Designing a minibinder for prefoldin subunit beta

A histidine on an exposed strand marks this site on prefoldin subunit beta, where a strand of the binder can pair edge to edge with the target beside its helices.

Target sequence: MRSCRDHGVLEGPPLPKAMSELERLQVVVGEVQTARQQVATVRNQVAELEGTIAAVEGQPEGLALHRHLGGVLIEVGDREGLISDLKTSHARLQEHLKRLTEHEARLIEAYETMRKDIEGSA

Starting binder: MPGFSIEATAEDGKILFLIETAFGIIAFRFVSSREARRWIDSIRYERIRRRLRRALREFEREFRRQ

Co-folded model of the target and the binder:
Amino acid sequence: MRSCRDHGVLEGPPLPKAMSELERLQVVVGEVQTARQQVATVRNQVAELEGTIAAVEGQPEGLALHRHLGGVLIEVGDREGLISDLKTSHARLQEHLKRLTEHEARLIEAYETMRKDIEGSA
Amino acid sequence: MPGFSIEATAEDGKILFLIETAFGIIAFRFVSSREARRWIDSIRYERIRRRLRRALREFEREFRRQ
């Protein structure tokens, strides 16, 4: 179990400003970890959706496509409508991934700056 | 099961592939393993193609031998 830190550091009486900076760094570390998890999750969802679109596009016309709803198969009467809906969802999800990736990068940059400042003051 | 899953099963004398994602379930029906294999081989996205091949092999092992 690596990278799970002992975060009991300095939970006693507050120390001077230098310890406030370390506490702030610990918050940013947690934010980076959360952002990384969010990016990984959405990246997997994008890959799943890309695969699904490829499968739908690869099915020959004249063979039935169905949607599964609550254990009931419902025939898809509009193949192109289904593909259009999936591609719309894909574009929205990719935009979400872009925003999450940019957020992660900003947090990593903030972390690097704070770490160097703390090391330079010590 | 959370996230992405692929299963193949027999339904009304046909082969039914279920692709379950966080966004819903899409089902594909084929009259034969030969048609299903042809469809799978035409898919250019390698990740899904490999998983569909595995599902077809598992189906053939359980319900029909190749």

Every structure and outcome here comes from a computer model, and none has been tested in the laboratory.

That histidine is target H66. At the start, binder A27 and I25 make backbone hydrogen bonds with target H66 and H68, while binder I26, F28 and W39 lie against the neighbouring helical surface. Each candidate carries mutations in the binder and is compared with the template, the best design so far.

What does Y45H do to the starting design?

Prediction: The candidate binds more tightly in the model and becomes the template. In this binder loop, histidine covers target E50 and G51 just as tyrosine does, and binder T21 gains contact with target T52. A smaller ring seems sufficient here, though the contacts do not fully explain the gain.

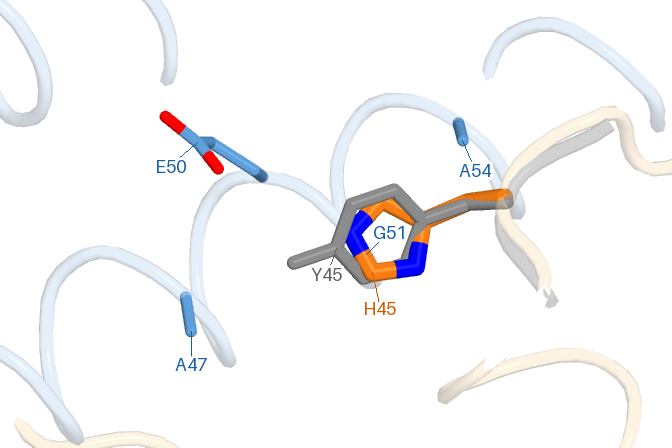
Y45H near target A47, E50, G51 and A54, with the old side chain gray, the new one orange and target residues blue. Throughout, dashed lines are the polar contacts of just the one model drawn; some don't hold up in repeat predictions, and the text doesn't count them.

What happens with R29E and E35Q together?

Prediction: Tighter binding is expected, and both mutations enter the template. On the pairing strand, R29 hydrogen-bonds to target H66, whereas E29 rests against target A64 and bonds to it backbone to backbone. In the binder's first helix, Q35 reaches target L63, where E35 has no steady contact. Longer strand pairing may help, but either mutation could be responsible.

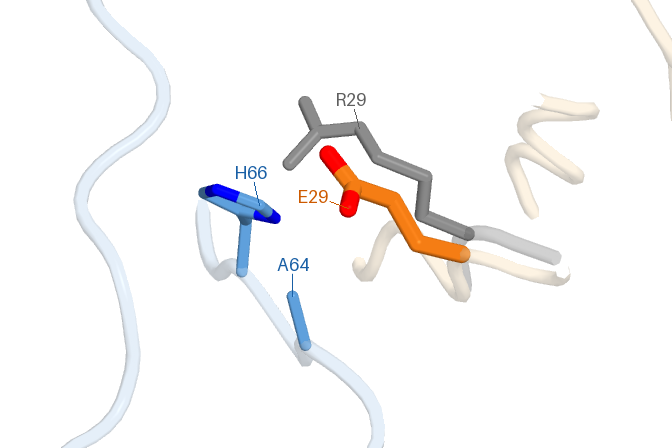
R29E with target A64 and H66.

How does F23L fare?

Prediction: This candidate is less likely to bind, by the model, and is set aside. The loop phenylalanine lies against target L49 and L93, while leucine shifts to target L86 and S89. Binder I26 also loses target V56, so poorer hydrophobic contact may be the cause.

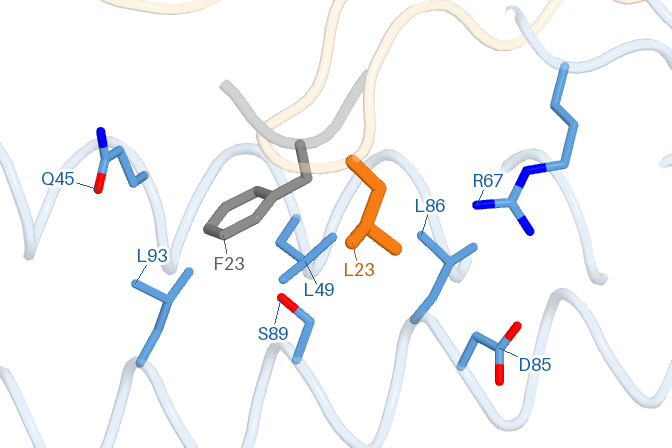
F23L among target L49, L86, S89, L93 and their neighbours.

What about A27L with I43P?

Prediction: Binding is far less likely, by the model, and the template stays. A27 pairs with target H66 and loop residue I43 covers target A54 and A55, but the candidate cannot be placed reliably on the target. Leucine might crowd the strand, or proline might distort the loop.

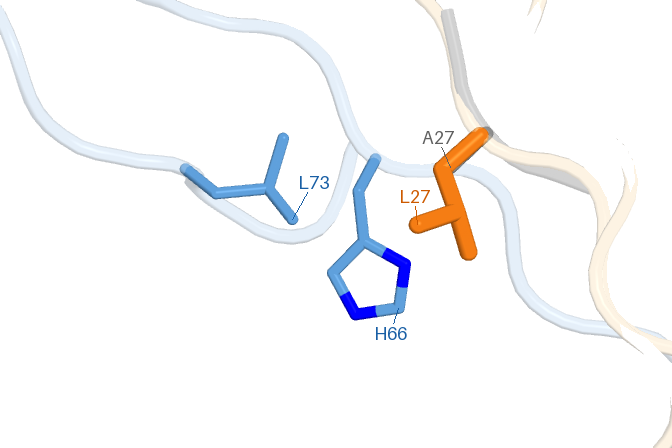
A27L beside target H66 and L73.

What follows from Q35I and I43L?

Prediction: The pair is predicted to bind much more weakly and is dropped. Binder I35 only grazes target L63, which Q35 contacts steadily. L43 keeps target A55 but loses A54. Both changes loosen contacts, although these modest losses do not clearly account for so large a fall.

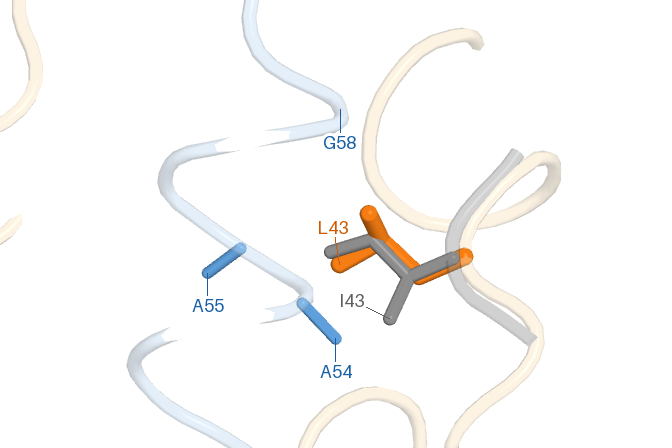
I43L near target A54, A55 and G58.

What is the effect of F28K and F30N?

Prediction: The model makes binding far less likely, so neither is kept. In the template, strand residue F28 nestles among target A55, V56, Q59 and L65, and F30 lies against target Q59 and L63. The candidate has no dependable bound arrangement, plausibly because charged and polar groups suit this largely nonpolar patch poorly.

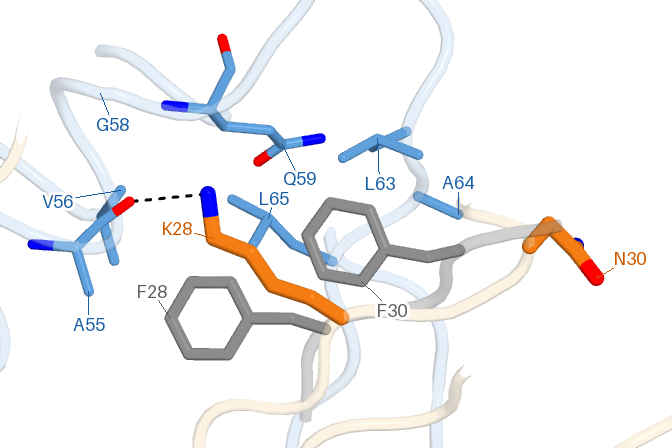
F28K and F30N with target A55, V56, Q59, L63, L65 and nearby residues.

How do A27I and F28A compare with the template?

Prediction: They too leave the binder far less likely to bind, by the model, and are discarded. The binder's position becomes uncertain, so no new contacts can be read. Isoleucine adds bulk beside target H66, and alanine removes the ring that sits against target V56 and L65. Either could upset the fit.

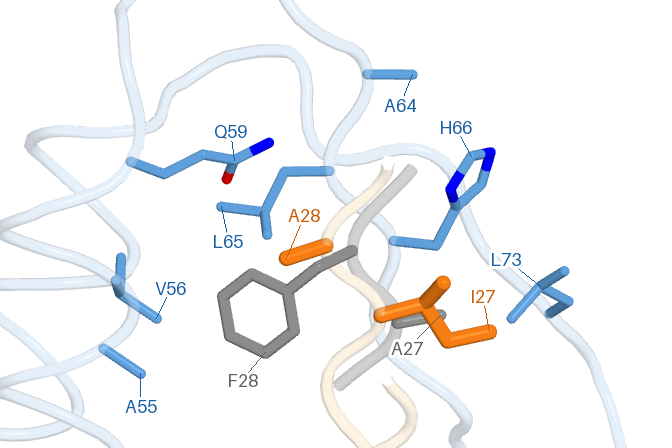
A27I and F28A with target A55, V56, L65, H66, L73 and their neighbours.

What happens when F23L comes with V31N?

Prediction: This combination is predicted to bind more tightly and becomes the template. Binder L23 trades the phenylalanine's contacts with target L49 and L93 for D85 and L86. In the loop after the pairing strand, V31 has no steady contact and N31 merely brushes target L63. Nearby, binder E29 gains hydrogen bonds to target Q59 and H66. Since F23L alone fares worse, V31N appears to make the difference in this pair, perhaps by settling the end of the strand.

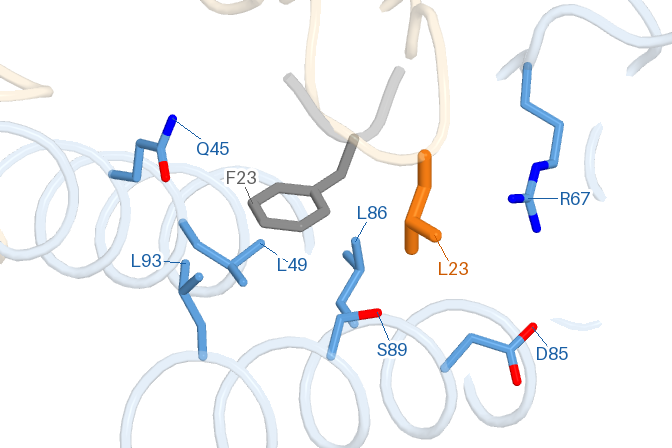
F23L with target L49, D85, L86, L93 and surrounding residues.

What do I19Y and F30L bring?

Prediction: Much weaker binding is expected, and the template stands. On the binder's second strand, I19 only skims target T52 and A55, while Y19 hydrogen-bonds to target T52 and the E48 backbone. However, L30 leaves target Q59 and L63 for P60, and binder E29 loses its hydrogen bond to target H66. New hydrogen bonds apparently do not guarantee a better fit overall.

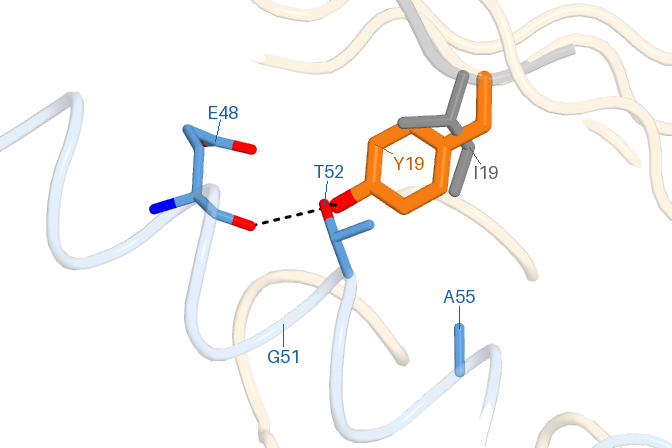
I19Y near target E48, G51, T52 and A55.

What does A27G change?

Prediction: Modelled binding is about the same, and the template keeps alanine. Glycine preserves the backbone hydrogen bond with target H66 but gives up alanine's close contact with H66 and L73. This suggests that the backbone matters more here than the methyl group.

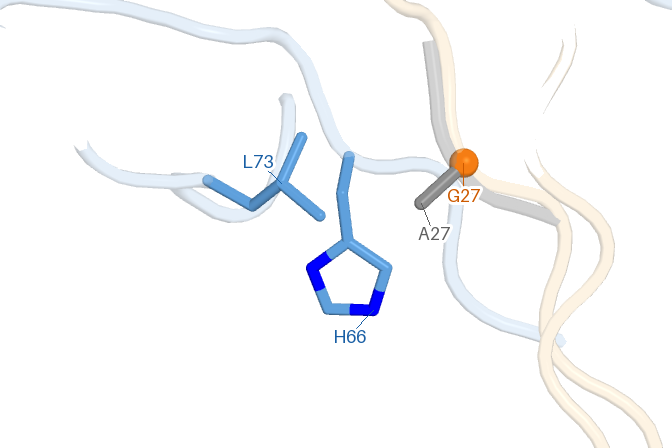
A27G beside target H66 and L73.

What comes of F30V?

Prediction: The candidate is predicted to bind much more weakly and is not kept. Valine still touches target L63 but no longer reaches Q59. Along the same strand, binder I26 loses target V56, and E29 loses its hydrogen bond to target H66. This lone mutation suggests that the large ring helps seat the whole strand.

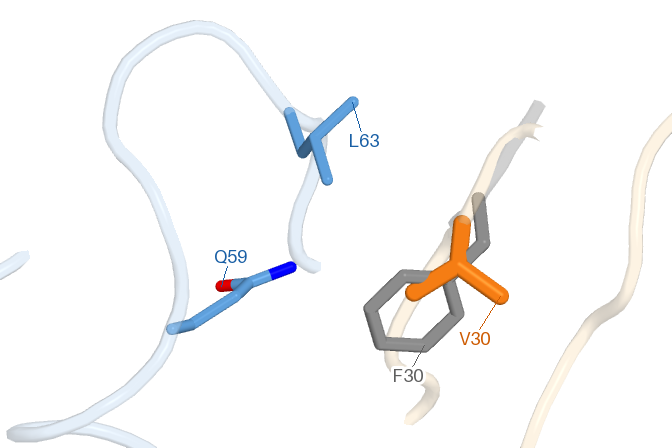
F30V with target Q59 and L63.

How does L23S turn out?

Prediction: Expected binding hardly changes, and leucine stays. Serine gives up target D85 and L86 and has only a glancing contact with target R67. The leucine's contacts therefore seem to contribute little in this template.

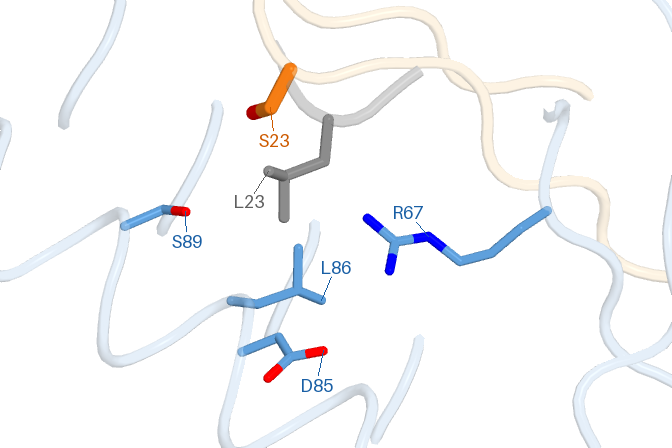
L23S near target R67, D85, L86 and S89.

What is the result of A27V with I43V?

Prediction: Binding is computed to be much weaker, so both are dropped. Binder V27 still pairs with target H66 but loses L73, while V43 touches target A54 as well as A55. Binder E29 loses its hydrogen bonds to target Q59 and H66. A branched side chain at position 27 may shift the strand, though I43V could also contribute.

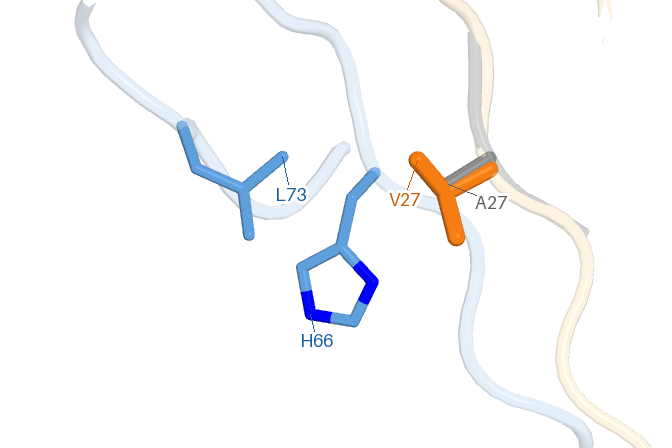
A27V beside target H66 and L73.

What about L23K and E29D?

Prediction: The model expects much weaker binding, and the template is unchanged. Binder K23 leaves target D85 and L86 and scarcely reaches S89. D29 retains the backbone pairing with target A64 but lacks glutamate's hydrogen bonds to Q59 and H66. Aspartate may be too short, although the lysine's effect cannot be separated out.

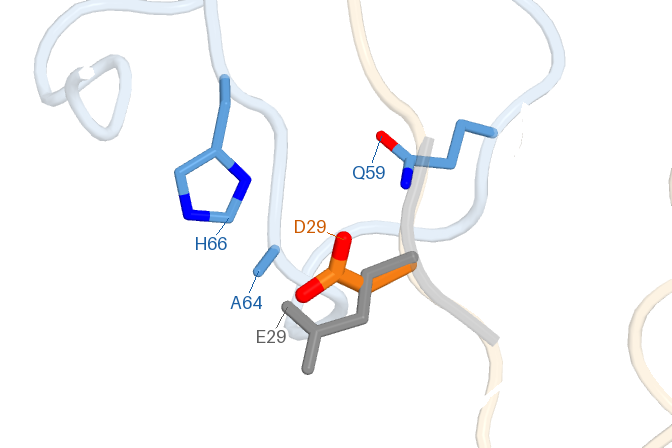
E29D with target Q59, A64 and H66.

What does E11R do?

Prediction: Binding is about equally likely, by the model, and the mutation is not carried forward. On the binder's first strand, E11 has no steady target contact and arginine just grazes target L73. The charge reversal probably lies too far toward the rim to matter.

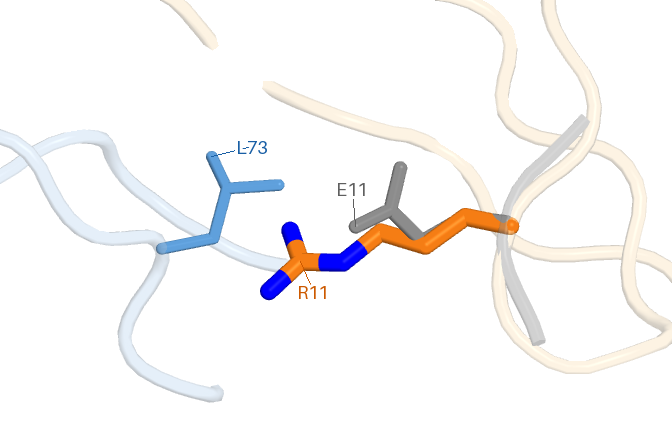
E11R near target L73.

How do A27Q and W39N fare together?

Prediction: This candidate is predicted to bind more weakly and is set aside. Binder Q27 keeps the pairing with target H66 and adds a hydrogen bond to H68, but loses L73. In the first helix, W39 covers target A55 and G58 and hydrogen-bonds to the A55 backbone, whereas N39 makes only faint contacts with G58, Q59 and P60. Losing the broad ring may outweigh the new bond, but neither mutation is tested alone.

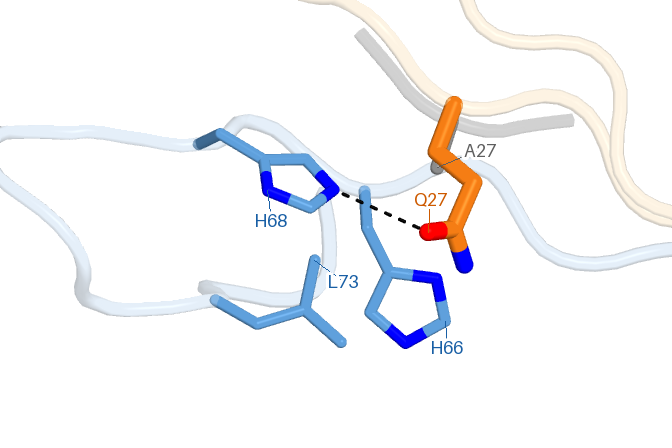
A27Q with target H66, H68 and L73.

The best design overall carries F23L, R29E, V31N, E35Q and Y45H. It is predicted to bind much more tightly than the start, with a confidently modelled interface.

Final binder: MPGFSIEATAEDGKILFLIETALGIIAFEFNSSRQARRWIDSIRHERIRRRLRRALREFEREFRRQ

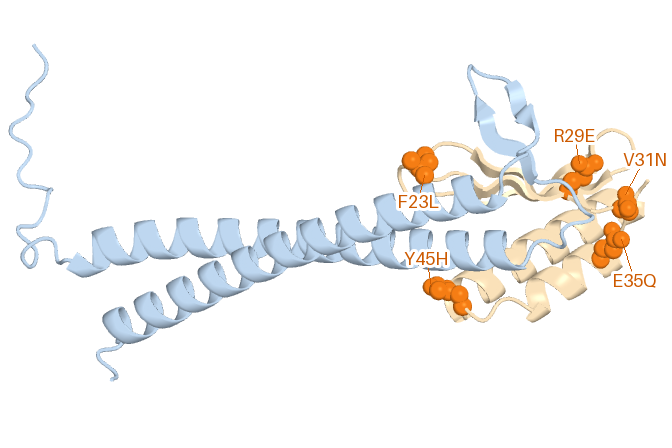
The final complex, with the target pale blue, the binder pale orange and side chains that differ from the start shown as orange spheres.

For this target, the predictions favor a binder strand whose positions 25, 27 and 29 pair through the backbone with target H68, H66 and A64. Alanine or glycine suits position 27, and glutamate at 29 can also bond to target H66. The alternating positions carry hydrophobic side chains: I26 against target V56, L82 and L86, F28 against A55, V56 and L65, and F30 against Q59 and L63. The evidence for keeping a large ring is clearest at position 30.

Around the strand, the predictions favor binder W39 and I43 over target A55, H45 against target E50 and G51, and the polar N31 and Q35 near target L63. Positions 11 and 23 allow some variation. Shrinking F30 is best avoided. So are larger residues at 27, aspartate at 29 and replacements of F28, W39 or I43, although those warnings rest on paired mutations.